# Shaping a nanobody against a UrcA family protein

The target, a UrcA family protein from Novosphingobium sp. 17-62-19: MKFAAALTVAALHLHANAGAREQPATDAEREQAGDTYIGCQIEKARRLDDGLSDAMTIGRAIAASCRTEMENLARVLAKGEKRDRVRLLVIDRLASHAAQDASVVVLLERKRRTDPGMRQ

The starting nanobody: QVQLVESGGGLVQPGGSLRLSCAASGFTEYIKNVAWFRQAPGKEREGVSWLRTDDGTTTYVDSVKDRFTISRHNANNTVYLQMNMLKPEDTAIYYCAASALEGKFKEELFYQYWGQGTQVTVSS

Computed backbone of the complex, before any changes:
């Protein structure tokens, strides 16, 4: 087993009551996973948006293209969770919103292209 | 990268008011949910108030409804929690949190970005 001493509070935690359970994600781990997921969505929005398709159509394509990043985010958010059902719930909730998440990114990226003053 | 910094905590008498601020920086335009959570001594952290950035919808836990108001000021990327009619039970560390996920997520494990917290103490 690897101690993620720089990434977890568990190195100090002399309070692991549930045996071999993973430690919760650190703030840095959650932030990095979030940035990676939204970064994928932004990159794909820029590459896939033809300016003609509706945002949800593009959003579905982005969701498919960023599935690995979404699943990694779900894993990180649920890291250290005792119950497999809760971990699966997190994955299910992110997956069920993935296309909608991405369609909002498409619309925000369209706005940035048409309003240079808002890019800052 | 999104960074959140809370301020405005302090000591206040019962019945008093405080306004908490959460200043956000970085890639804030992709934030879809902002929330306040709190953790009282010896208790688990709990959600207090939530705001959807796309349509401005706000929600509150029942115990603070009609006393607390979450709001957002887009020009300075700051979210506020106005707390009125404060009670000793409101004593806690208050955290600002943000999520880049579209759904209406109230549970803290859907929030990627967290501030360091600000102490609110309500006592005589």
């Amino acid at each position: 087993m690897k101690f993620a001493a720089a990434l977890t509070v568990a190195a100090l935690h002399l309070h692991a009551n549930a045996g071999a359970r993973e430690q919760p994600a650190t703030d840095a781990e959650r932030e990095q996973a979030g940035d990676t997921y939204i970064g994928c969505q932004i990159e794909k929005a820029r590459r896939l948006d033809d300016g003609l398709s509706d945002a949800m159509t593009i959003g579905r394509a982005i969701a498919a293209s960023c599935r690995t990043e979404m699943e990694n985010l779900a894993r990180v958010l649920a890291k250290g969770e005792k119950r497999d059902r809760v971990r699966l719930l997190v994955i299910d909730r992110l997956a069920s919103h993935a296309a909608q998440d991405a369609s909002v990114v498409v619309l925000l990226e369209r706005k940035r292209r048409t309003d240079p003053g808002m890019r800052q | 990268q999104v960074q959140l910094v809370e301020s405005g905590g302090g000591l206040v008498q019962p019945g008093g008011s405080l306004r908490l601020s959460c200043a956000a920086s970085g890639f804030t335009e992709y934030i879809k949910n902002v929330a306040w959570f709190r953790q009282a001594p010896g208790k688990e952290r709990e959600g207090v108030s939530w705001l959807r950035t796309d349509d401005g919808t706000t929600t509150y836990v029942d115990s603070v409804k009609d006393r607390f108001t979450i709001s957002r000021h887009n020009a300075n990327n700051t979210v506020y929690l106005q707390m009125n009619m404060l009670k000793p039970e409101d004593t806690a560390i208050y955290y600002c949190a943000a999520s880049a996920l579209e759904g209406k997520f109230k549970e803290e494990l859907f929030y990627q970005y967290w501030g360091q917290g600000t102490q609110v103490t309500v006592s005589s």

The site lies on the target's helices, where hydrophobic residues such as Ile38, Val90 and Leu94 sit among charged ones such as Asp35, Arg93 and Asp101. The nanobody meets it with its CDR1 and CDR3 loops. Numbering is sequential along each chain, not by an antibody scheme.

All structures and binding effects here are computed, not measured. Each variant is compared with the parent sequence, the best design so far.

## Around target Asp101 and its neighbors

The first substitution is Glu102 to Ser in CDR3. The glutamate rests against target Gln100 and Asp101, and its backbone hydrogen-bonds to Asp101. Predicted affinity is higher, and Ser102 is kept. Serine preserves the backbone bond and adds a side-chain bond to Asp101, so the likely gain is trading repulsion between neighboring acids for a polar partnership.

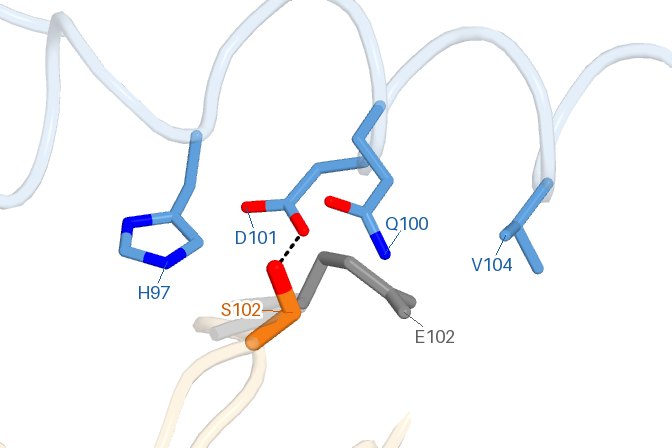
Glu102 to Ser near target Gln100 and Asp101, with the old side chain gray, the new one orange and target residues blue. Dashes in these pictures mark polar contacts in a single prediction; the text goes by what most predictions agree on, which may be fewer bonds.

In CDR1, Tyr30 to Gln replaces a ring that lies against target Ile38, Ile42, Val105 and Leu108 and hydrogen-bonds to Glu109. The variant underperforms badly in silico, so Tyr30 stays. The glutamine cannot be placed reliably, but it probably cannot cover this hydrophobic patch as the ring does.

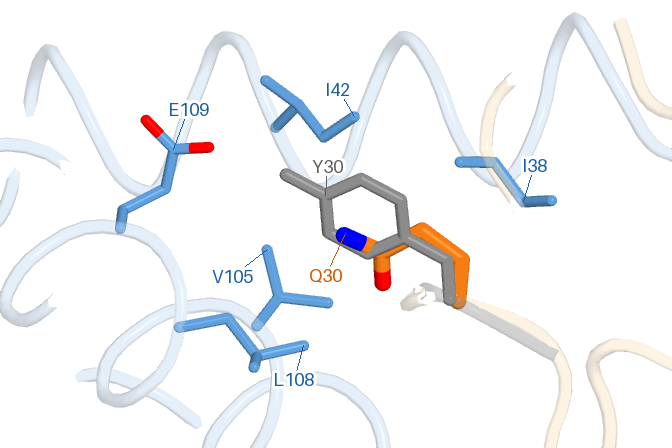
Tyr30 to Gln, with target Ile38, Ile42, Val105, Leu108 and Glu109.

Leu101 to Phe enlarges a CDR3 residue that touches target Leu94. Predicted affinity is about the same, and leucine remains. The ring reaches target Tyr37 and Leu73 as well as Leu94, suggesting that extra bulk fits here without much benefit.

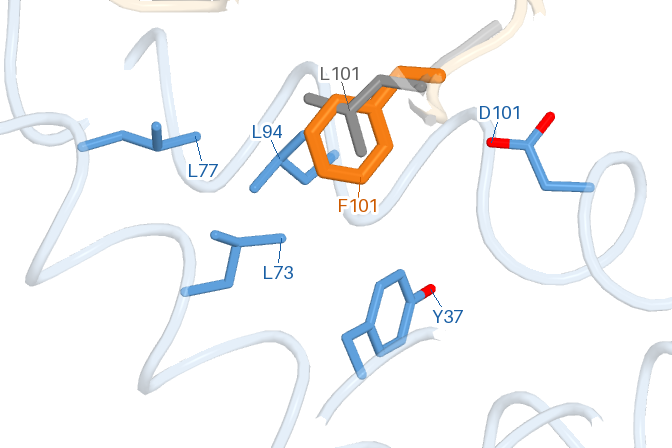
Leu101 to Phe among target Tyr37, Leu73 and Leu94.

## The later stretch of CDR3

Tyr113 to Arg changes a residue that leans on target Glu31 and hydrogen-bonds to the backbone and side chain of Asp35. Predicted affinity is lower, so tyrosine is retained. Arginine forms salt bridges with both acids, but these apparently do not repay the loss of the ring and its hydrogen bonds.

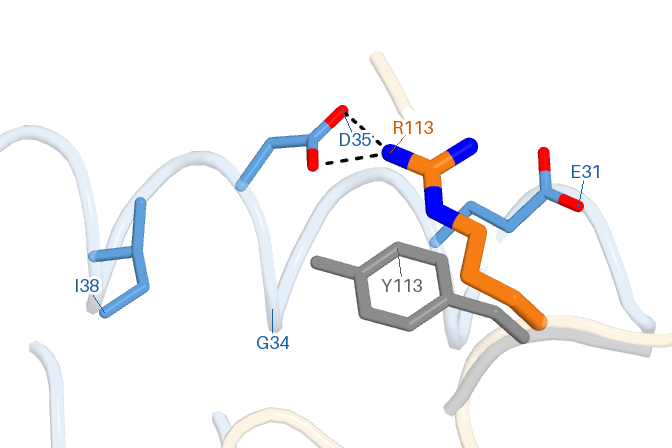
Tyr113 to Arg beside target Glu31 and Asp35.

Glu108 to Asp shortens a binder side chain with no lasting target contact. The prediction hardly moves, and Glu108 stays. Aspartate finds no steady partner either, which likely explains the indifference.

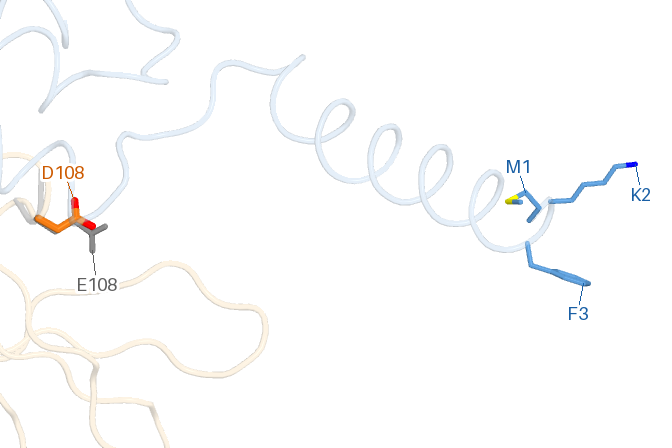
Glu108 to Asp, with target Met1, Lys2 and Phe3.

Phe105 to Leu removes a ring that sits against target Arg93. The variant is level with the parent sequence in silico and is set aside. Leucine also touches Arg93, so this contact does not seem to require an aromatic residue.

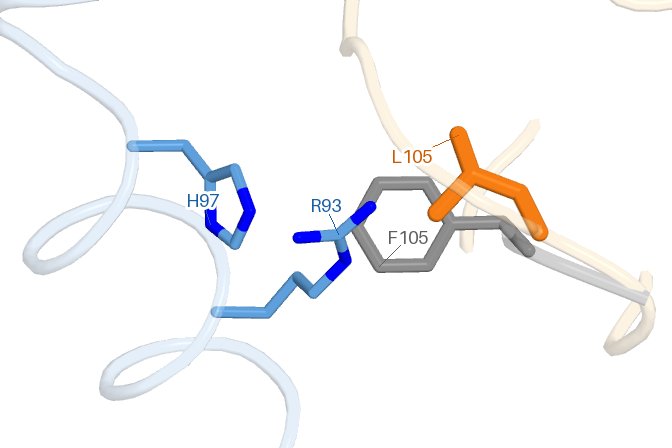
Phe105 to Leu near target Arg93 and His97.

Gln112 to Tyr alters a residue that only grazes target Asp27, Arg30, Glu31, Gly34, Leu73 and Leu77. This variant outperforms in silico and becomes the parent sequence. Tyrosine settles against Arg30, Gly34, Leu73 and Leu77, while binder Lys104 gains a backbone hydrogen bond to target Arg93. Glycine leaves open space on a helix surface, and the ring plausibly fills it.

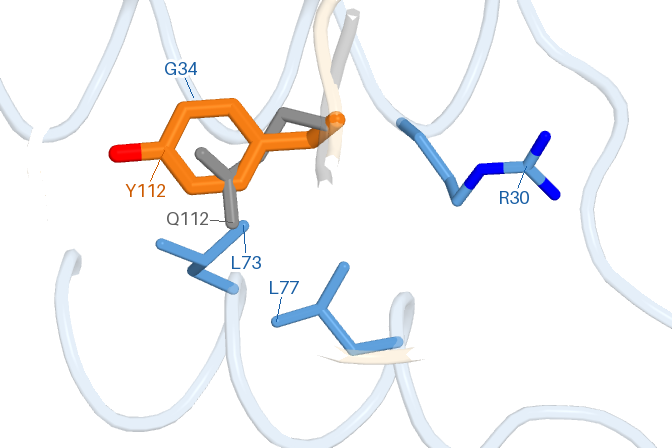
Gln112 to Tyr, with target Arg30, Gly34, Leu73 and Leu77.

## From target Arg93 to Val104

Phe105 to Tyr adds a hydroxyl to the ring touching target Arg93. Predicted affinity is essentially unchanged, and the variant is not adopted. Tyrosine keeps that contact and hydrogen-bonds to target His97, perhaps merely replacing a bond to water.

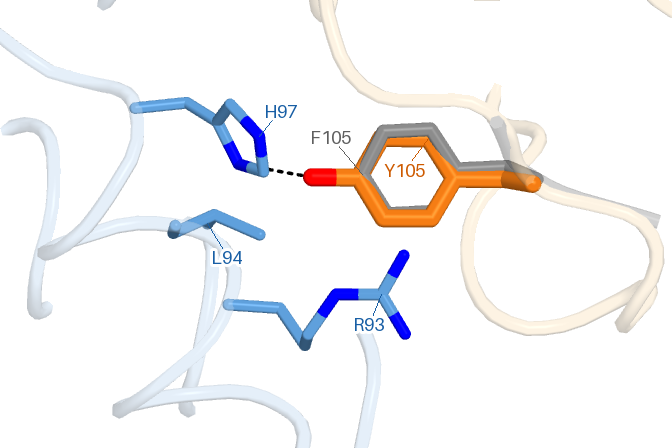
Phe105 to Tyr near target Arg93, Leu94 and His97.

The next variant combines Lys32 to Gln in CDR1 with Phe105 to Tyr. The lysine touches target Val104, and the phenylalanine target Arg93. Predicted affinity is higher, and both substitutions carry forward. Gln32 only brushes target Val104 and Leu108, Tyr105 stays on Arg93, and binder Leu101 and Ser102 gain packing against target Tyr37 and Asp101, respectively. Since Tyr105 alone makes little difference, Gln32 probably matters, by itself or through the pairing, though its own contacts do not show why.

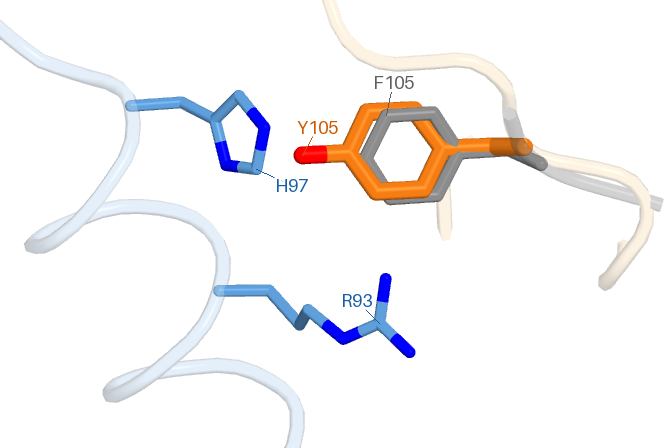
Phe105 to Tyr in the paired variant, beside target Arg93 and His97.

Ser102 to Leu replaces the small residue that nestles against target Asp101 and hydrogen-bonds to it. Predicted affinity is much lower, so serine stays. Leucine touches target Gln100, Asp101 and Val104 and keeps the backbone bond, but the side-chain bond is gone. Covering a carboxylate without offering it a polar partner is probably costly.

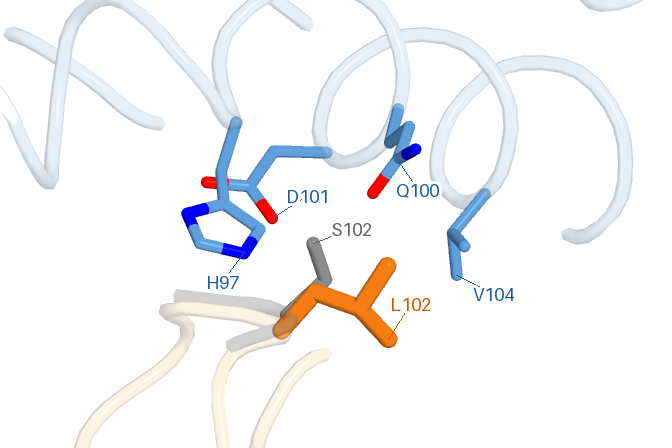
Ser102 to Leu, with target Gln100, Asp101 and Val104.

## Around target Gly34 and Tyr37

Tyr112 to Asn swaps out the ring lying on target Arg30, Gly34, Leu73 and Leu77. In silico it underperforms by a wide margin, and Tyr112 is retained. Asparagine still touches Arg30 and makes a backbone-to-backbone hydrogen bond with target Glu31, but loses the other packing. Like the original glutamine, it seems to lack the broad surface this spot suits.

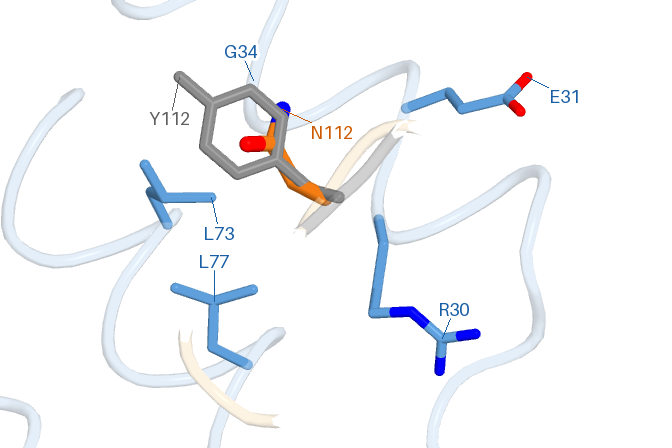
Tyr112 to Asn among target Arg30, Glu31, Gly34, Leu73 and Leu77.

Leu101 to Ala trims a side chain that now contacts target Tyr37 and Leu94. Predicted affinity falls sharply, leaving the parent sequence unchanged. Alanine makes only glancing contact with target Leu94 and Asp101. Given that phenylalanine is tolerated, the position appears to need hydrophobic bulk.

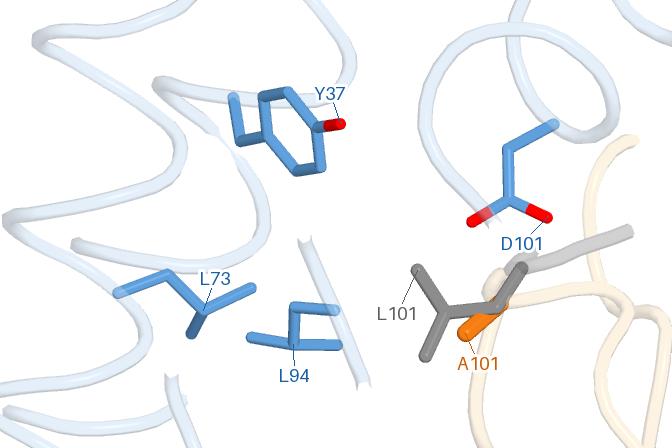
Leu101 to Ala, with target Tyr37, Leu94 and Asp101.

Ala100 to Leu and Leu101 to Met come together. The alanine scarcely reaches target Ile38, while the leucine rests on target Tyr37 and Leu94. The pair underperforms in silico and is dropped. Leu100 packs against Ile38, and Met101 touches target Arg93 and Leu94 but not Tyr37. Binder Ser102 and Phe110 also lose some packing, so the loop may sit less well, although neither substitution can be blamed alone.

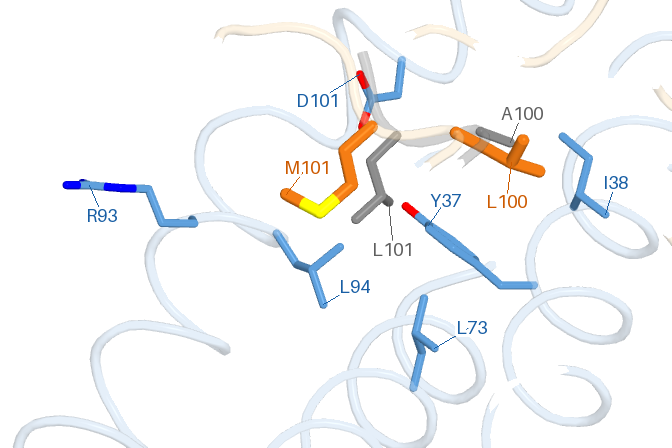
Ala100 to Leu and Leu101 to Met near target Tyr37, Ile38, Arg93 and Leu94.

## The flanks of CDR3

Ser99 to Leu changes a residue near the start of CDR3 that has no stable target contact. It outperforms the parent sequence in silico and is kept. Leucine makes no steady contact either, but its neighbors shift: binder Ala100, Leu101 and Ser102 gain packing on target Ile38, Asp101 and Val104, respectively, while some other packing is lost. Binder Arg45 also no longer sits close to the like-charged target Arg30. The benefit is presumably indirect, perhaps through the loop's shape.

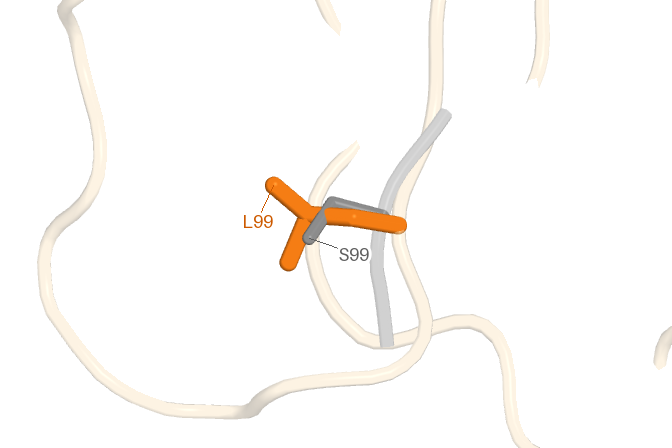
Ser99 to Leu, with no target residue close enough to be drawn.

Glu107 to Gln is paired with Phe110 to Val. The glutamate forms a salt bridge with target Arg93, and the phenylalanine lies against target Val90 and Arg93. Predicted affinity is far lower, and neither is kept. Gln107 just skims target Leu89 and Arg93, and Val110 hardly reaches target Leu77 and Leu94. The lost charge pair, the lost ring packing or both could be responsible.

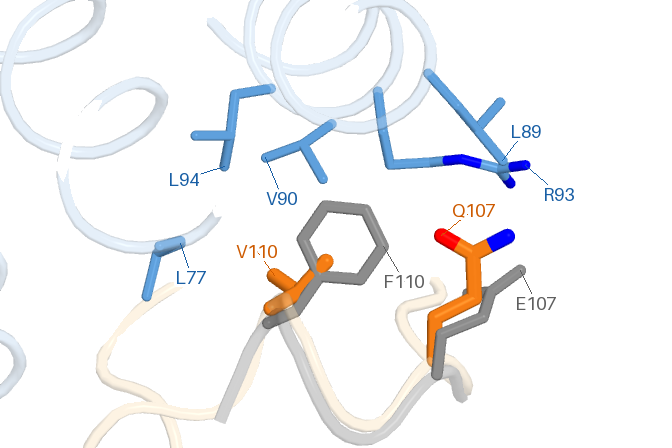
Glu107 to Gln and Phe110 to Val, with target Leu77, Leu89, Val90, Arg93 and Leu94.

## The whole interface

The best design carries Lys32 to Gln, Ser99 to Leu, Glu102 to Ser, Phe105 to Tyr and Gln112 to Tyr. It far outperforms the starting nanobody in silico, and its interface is predicted with confidence.

Its sequence: QVQLVESGGGLVQPGGSLRLSCAASGFTEYIQNVAWFRQAPGKEREGVSWLRTDDGTTTYVDSVKDRFTISRHNANNTVYLQMNMLKPEDTAIYYCAALALSGKYKEELFYYYWGQGTQVTVSS

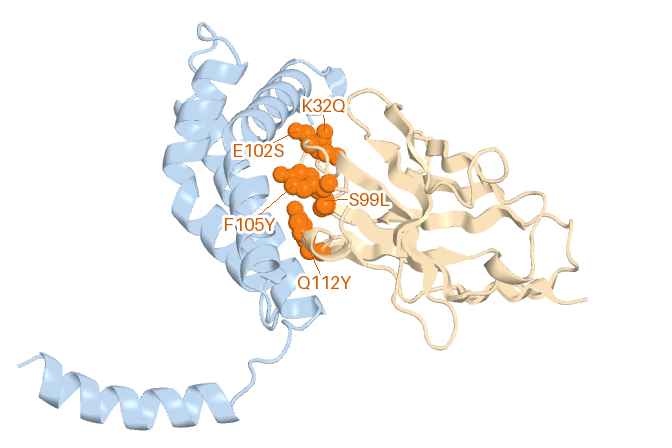
The final complex, with the target pale blue, the binder pale orange and side chains that differ from the start as orange spheres.

The predictions favor a binder that lays aromatic rings across this target's helices: Tyr30 on target Ile38, Ile42 and Leu108, Tyr112 over target Gly34, Leu73 and Leu77, and Tyr113 beside target Glu31 and Asp35. They also favor a large hydrophobic residue at binder position 101 and a small hydrogen-bond donor at 102, facing target Asp101. Binder Glu107 and Phe110 are best preserved together around target Arg93. Leu99 and the pairing of Gln32 with Tyr105 add predicted affinity, while positions 105 and 108 tolerate the conservative changes tried.

The predictions disfavor an acid or a bulky hydrophobe at 102, alanine at 101, amides in place of the rings at 30 and 112, and arginine at 113, even though it forms salt bridges.